Client: The target is UPF0102 protein A2912_02570 from Candidatus Buchananbacteria, or possibly one domain of it: MDRLSLGKIGEKYARHYLWWRGYKILTANYRKRFGEVDLICKKGRTVVFVEVKTRRGLAAGWPEEAVTPEKLEKIMAAGLSYLAESRRRSDWRIDVLSILVNDQNQPIEIKHFKDVN

The starting binder is a nanobody, numbered sequentially along its chain: QVQLVESGGGLVQAGGSLRLSCAVSGRTFSVSRVGWFRQAPGKEREFVAGINLRDDDTYVADSAKGRFTISRDNAKNSVYLQMDSLKPEDTALYYCAARREDPDDYYLVYLDADYWGQGTQVTVSS

Computed backbone of the complex, before any changes:
């Protein structure tokens, strides 16, 4: 059985959601040696670093606790590097998108946790 | 308040084309984005394409990229979905949807909208 990874499916749906909610997608999978950001987007004047978490089925609770302080620091470090390289002096924040898909990889629910840093 | 009326659906052979229209009327000054969604039998509703009415920025979902184009005509207050190279898997009920200029919020339902049209059926036969 040939399947896209669950992470790539979640990132696709995250892009649809963010665009529809008025975000502009700036880049995806921004990686530095010291950290990475799944999606970098913009809402108004604020640059938003987005961590995307995807689960299939209803096993276990929502992953609000899954982003550790260490992970948040790595996201922040990579995101601030993006701002420096792009010459942006913008307000910024970190958001988490938690996406639940069914067994057919269709999105059932999405939770958007804003400003988790 | 805001009314959305879809038209242009129908039966078409695979490889063919259709143009869907969404007429937008009512108190439309607050509408910032218009999009097309579709739902096939037994499946969840999915995003197809959208247009930002403020700057004409568009977004087309990966499944439709390169085949579908979204556009608008301000004089007619209409949004169009040009669908080319149609495949049987494009068979679905197609909905026009609209969002107002509101702060984004926490949602439990994937991709909701402030206003929905009634839908127009697209059937692609092999």
């Amino acid at each position: 059985m040939d399947r896209l990874s669950l992470g790539k499916i979640g990132e696709k749906y995250a892009r649809h959601y963010l665009w529809w909610r008025g975000y502009k997608i700036l880049t995806a999978n921004y990686r530095k040696r010291f950290g990475e950001v799944d999606l970098i987007c913009k809402k108004g004047r604020t640059v938003v670093f987005v961590e995307v978490k995807t689960r299939r089925g209803l096993a276990a609770g929502w992953p609000e606790e899954a982003v550790t302080p260490e992970k948040l620091e790595k996201i922040m470090a990579a995101g601030l590097s993006y701002l420096a390289e792009s010459r942006r002096r913008s307000d910024w924040r970190i958001d988490v998108l938690s996406i639940l898909v069914n067994d057919q990889n269709q999105p059932i629910e999405i939770k958007h946790f804003k400003d988790v840093n | 308040q805001v009314q959305l009326v879809e038209s242009g659906g129908g039966l078409v052979q695979a490889g063919g084309s259709l143009r869907l229209s969404c007429a937008v009327s009512g108190r439309t000054f607050s509408v910032s984005r218009v999009g097309w969604f579709r739902q096939a039998p037994g499946k969840e509703r999915e995003f197809v394409a959208g247009i930002n009415l403020r700057d004409d920025d568009t977004y087309v979902a990966d499944s439709a990229k390169g085949r579908f184009t979204i556009s608008r005509d301000n004089a007619k207050n209409s949004v169009y979905l040009q669908m080319d190279s149609l495949k049987p898997e494009d068979t679905a009920l197609y909905y026009c949807a609209a969002r107002r200029e509101d702060p984004d919020d926490y949602y439990l339902v994937y991709l909701d909208a402030d206003y929905w049209g009634q839908g127009t059926q697209v059937t692609v036969s092999s």

Where do they meet?

Consultant: Around a target helix carrying Y13, R15, H16, Y17, W19, W20 and R21, with Y23, P107, I110 and K114 in neighboring loops and strands. The binder uses all three CDR loops and some framework. Every structure and outcome here is computed, not measured.

Client: What does R33->E + A97->I + D105->Y + L111->F do?

Consultant: Binder R33, in CDR1, hydrogen-bonds to the backbone of target W19. In CDR3, A97 rests on target W20, D105 grazes K114, and L111 contacts H16, Y17 and W20. The modelled interface deteriorates sharply, and no reliable pose emerges. Charge reversal or crowding could be responsible, so the parent sequence stays.

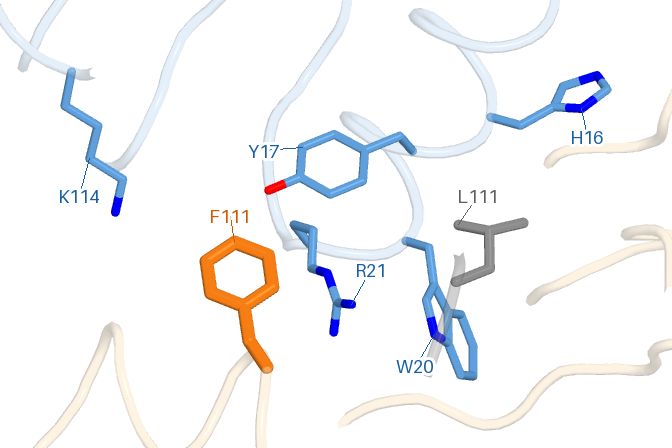
L111->F on the parent pose near target H16, Y17, W20 and R21, with old side chains gray, new ones orange and target residues blue. In every panel, a dashed line is a polar contact in that particular model; the description keeps to bonds found in a majority of the models.

Client: And R99->V + D104->L, in CDR3?

Consultant: R99 lies against target W20 and the like-charged R21, which D104 skims. The pair is predicted to be neutral and is not kept. V99 retains W20, and L104's backbone bonds to R21. Any relief from repulsion may be offset by contacts lost elsewhere in the loop.

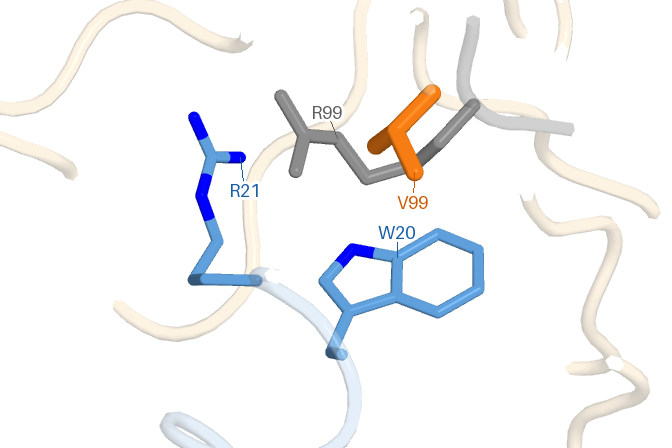
R99->V beside target W20 and R21.

Client: What about Y106->S + L108->G?

Consultant: Both CDR3 residues lean on target K111. The modelled interface improves, and this becomes the parent sequence. S106 forms a backbone-to-backbone hydrogen bond with target H112, G108 makes only glancing contacts, and binder Y107 takes over K111. Smaller side chains may let the loop settle closer.

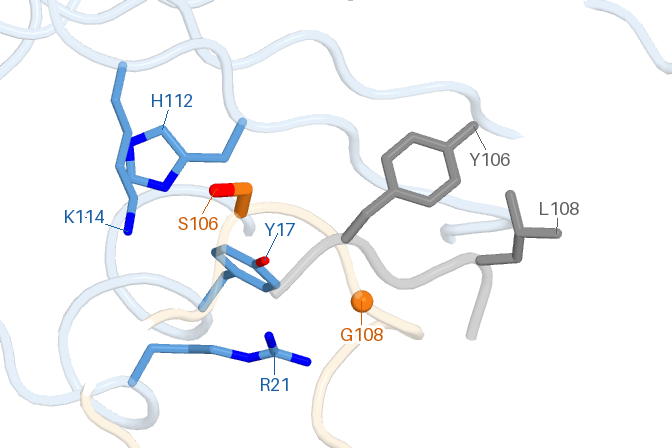
Y106->S + L108->G in the new pose, near target Y17, R21, H112 and K114.

Client: How does V34->I + G35->F fare?

Consultant: These CDR1 residues just brush target W20. The variant scores far below the parent sequence. F35 reaches target W19 and W20, but binder R33, F47 and A97 each lose a tryptophan contact. The ring probably fills space those tryptophans need.

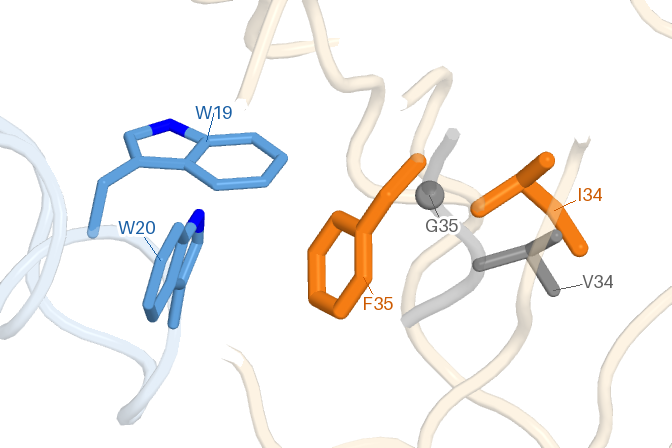
V34->I + G35->F beside target W19 and W20.

Client: What happens with E101->D + Y107->P?

Consultant: In CDR3, E101 has no lasting partner, while Y107 bonds to target E109 and rests on K111. This is predicted to boost binding, and both substitutions are carried forward. Neither new residue touches much, but binder D102 gains a salt bridge to target R21, and D105 engages Y23 and K114. Proline may reshape the loop to present those aspartates.

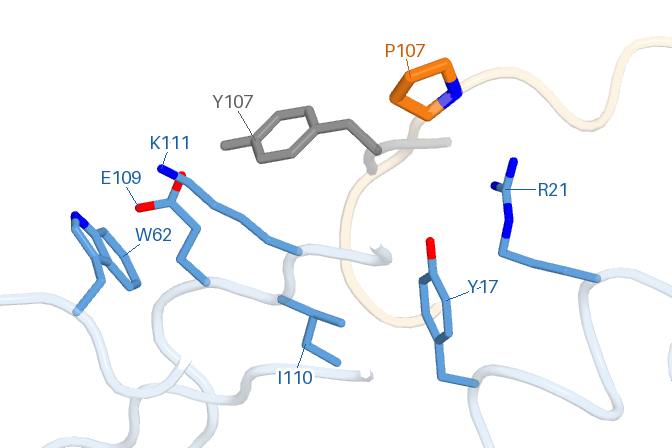
Y107->P near target Y17, R21, E109 and K111.

Client: And D57->S + P103->D?

Consultant: D57, in CDR2, hydrogen-bonds to target W19 and touches K24; P103, in CDR3, has no stable contact. The result is level with the parent sequence, which stays. S57 loses the bond and D103 only grazes target R21, suggesting that the bond is dispensable here.

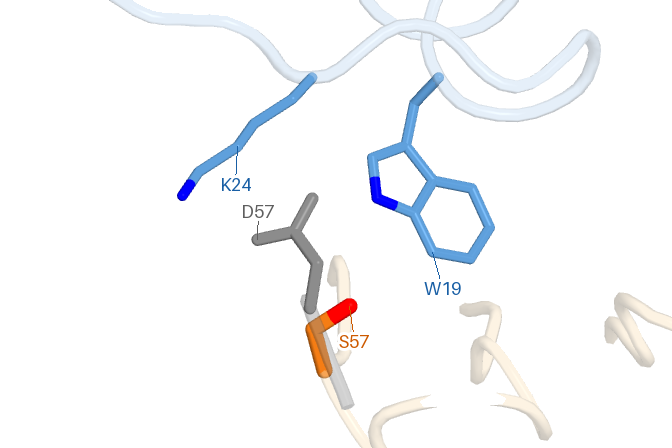
D57->S near target W19 and K24.

Client: What of V31->L + L111->V?

Consultant: V31, in CDR1, has no regular partner, while L111 sits against target H16 and W20. The modelled interface holds steady, and neither is adopted. Neither new residue makes a lasting contact, but framework K43 and E44 reach target Q106, perhaps compensating.

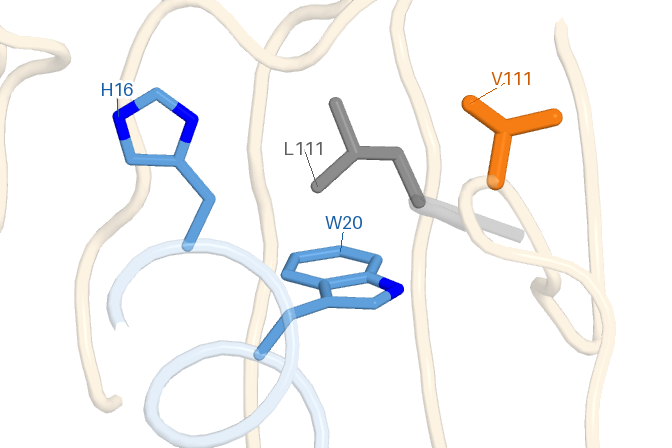
L111->V near target H16 and W20.

Client: How about Y59->Q + R99->H + Y110->V + L111->G?

Consultant: Y59, in CDR2, bonds to target R15 and covers H16, W19 and I25. Y110, in CDR3, spans target Y13, H16, Y17, P107 and I110, while R99 and L111 both touch W20. This round is predicted to diminish binding. H99 bonds to target R21, but Q59 keeps only W19, V110 only P107 and I110, and G111 nothing. Stripping so much cover from the helix is a plausible cause.

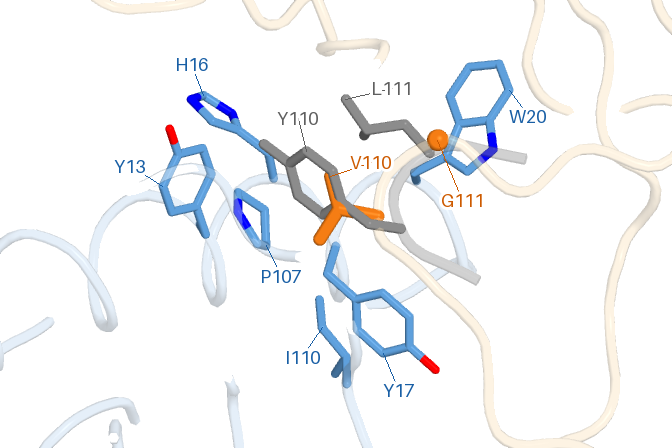
Y110->V + L111->G among target Y13, H16, Y17, W20, P107 and I110.

Client: And D105->S + Y110->D?

Consultant: D105 forms salt bridges with target R21 and K114 and bonds to Y23; Y110 has that same broad footprint. The combination is predicted to be neutral, leaving the parent sequence in place. S105 gives up nearly everything, but D110 bonds to target Y17 and pairs with R21. Relocating the negative charge may offset the losses.

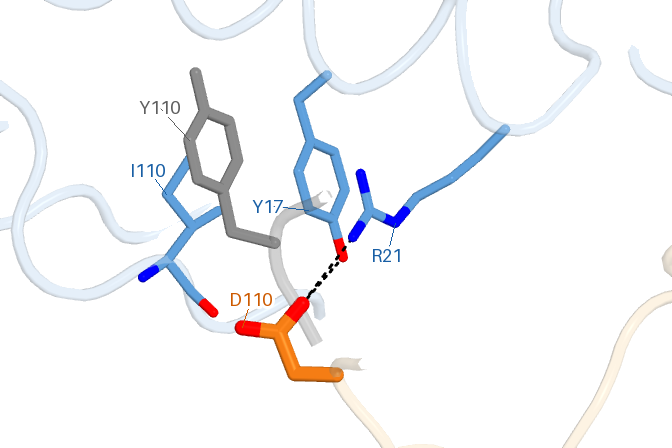
Y110->D in the new pose, near target Y17, R21 and I110.

Client: What does T58->I + Y110->M give?

Consultant: T58, in CDR2, skims target W19, and Y110's contacts include a hydrogen bond to H16. The modelled interface deteriorates. I58 adds nothing, while M110 keeps target Y13, P107 and I110 but loses H16 and Y17. Unlike aspartate, methionine offers no compensating polar bond, which may explain the difference.

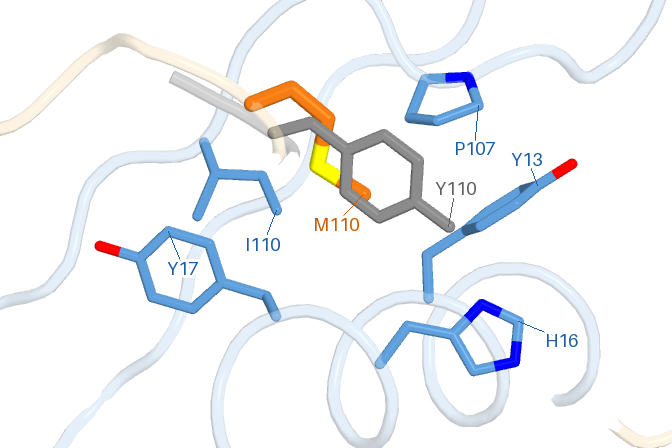
Y110->M among target Y13, H16, Y17, P107 and I110.

Client: And G50->Y + Y59->Q, in CDR2?

Consultant: G50 lies lightly against target W19, and Y59 stretches along the helix. The pair is predicted to be deleterious. Y50 reaches target W19 and W20, but Q59 again keeps only W19, and binder D57 loses its bond there. Either crowding or the missing ring at 59 could be responsible.

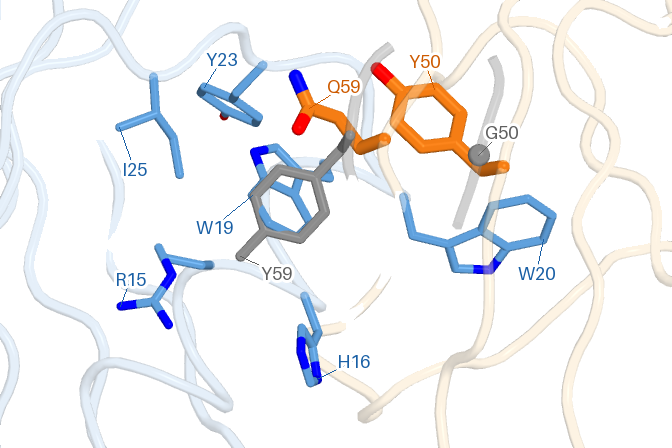
G50->Y + Y59->Q near target R15, H16, W19, W20 and I25.

Client: What about V31->L + N52->K + D57->E + V109->P?

Consultant: V31 is unpartnered. In CDR2, N52 grazes target W19 and D57 bonds to it; in CDR3, V109 brushes Y17. The variant scores above the parent sequence and replaces it. E57 preserves the bond, and the other three touch little or nothing. Binder D104 gains a backbone bond to target K114, and K43 and E44 reach Q106, though Y110 loses Y13. Proline may steady CDR3, but no single substitution can take the credit.

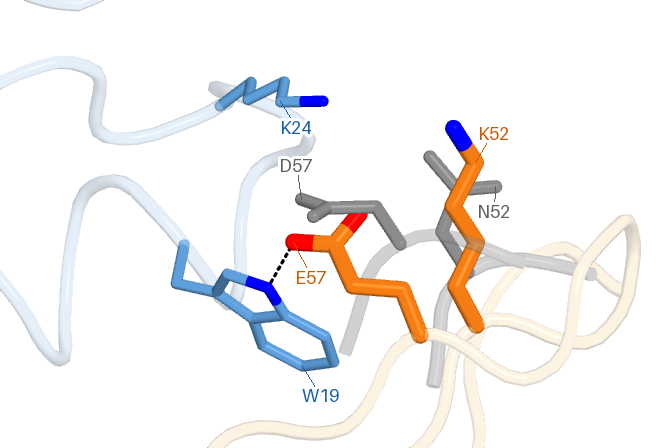
N52->K + D57->E near target W19 and K24.

Client: And R33->F + P107->Q?

Consultant: R33 bonds to the backbone of target W19 and lies along W19, W20 and G22; binder P107 skims R21. These substitutions are predicted to diminish binding. F33 keeps the packing but cannot donate the bond. Q107 touches target K111, while binder D104 and D105 lose bonds to K114 and Y23, possibly because the loop loosens.

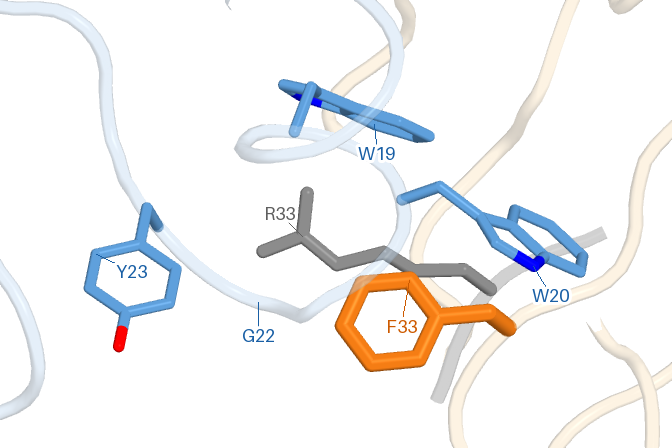
R33->F beside target W19, W20 and G22.

Client: How does G50->E + E57->R + S106->F + G108->S turn out?

Consultant: G50 grazes target W19 and E57 bonds to it. S106's backbone bonds to target R21, which G108 brushes. This scores far below the parent sequence, with no dependable pose to inspect. Charge beside the tryptophan or renewed bulk in CDR3 might be the obstacle.

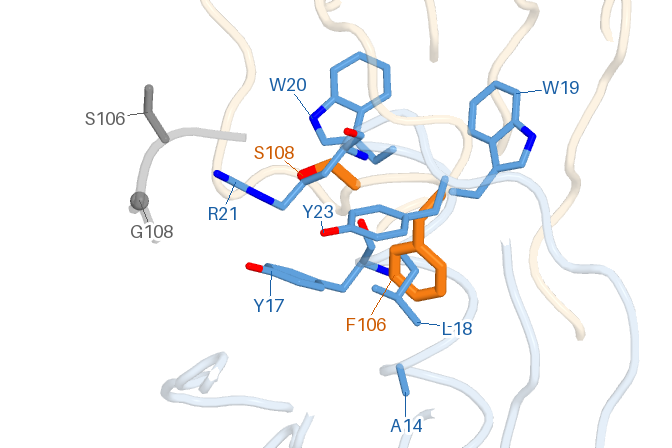
S106->F + G108->S on the parent pose, near target Y17, W20, R21 and Y23.

Client: What happens with D105->V + G108->Q?

Consultant: D105 links target R21, Y23 and K114, while G108 hardly touches R21. The modelled interface deteriorates severely. Q108 bonds to target Y17, R21 and I110, but V105 loses contact and binder S106 releases R21. Serine at 105 is tolerated alongside D110, so the trouble may be losing the charge without a replacement near R21, or glutamine displacing the loop.

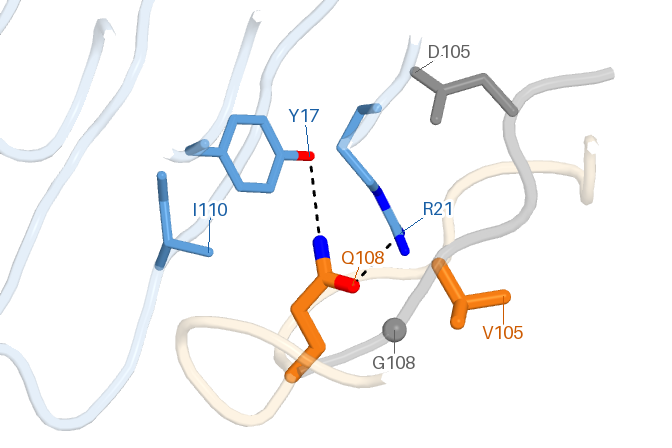
D105->V + G108->Q in the new pose, near target Y17, R21 and I110.

Client: And G35->D + G50->E + P107->R + Y110->G?

Consultant: G35, G50 and binder P107 lightly touch target W20, W19 and R21 respectively; Y110 rests on target P107 and I110. The set is predicted to be strongly deleterious and yields no trustworthy pose. Burying two acids against tryptophans is one likely cause.

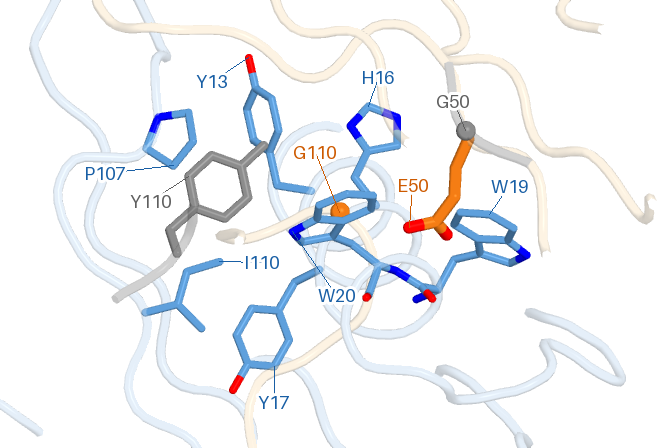
G50->E + Y110->G on the parent pose, near target H16, W19, W20, P107 and I110.

Client: Which design comes out best?

Consultant: The one carrying V31->L + N52->K + D57->E + E101->D + Y106->S + Y107->P + L108->G + V109->P. It scores far above the start, with a confidently predicted interface: QVQLVESGGGLVQAGGSLRLSCAVSGRTFSLSRVGWFRQAPGKEREFVAGIKLRDDETYVADSAKGRFTISRDNAKNSVYLQMDSLKPEDTALYYCAARRDDPDDSPGPYLDADYWGQGTQVTVSS

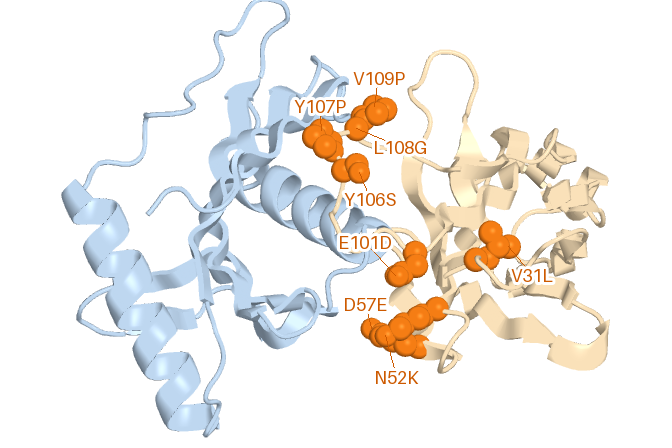
The final complex, with the target pale blue, the binder pale orange and changed side chains as orange spheres.

Client: So what does this target want from a binder?

Consultant: The predictions favor enclosing target W19 and W20 with binder R33, F37, F47, Y59 and A97, with arginine at 33 supplying a hydrogen bond and tyrosine at 59 also covering H16. They favor acidic CDR3 residues, such as D105 and D112, facing target R21 or K114, and small residues or proline at binder 106 to 109. Tyrosine suits 110, though aspartate is tolerated alongside S105.

Avoid bulk or charge at binder G35 and G50, since every variant replacing either scores lower. Because substitutions always come in groups, these preferences remain inferences.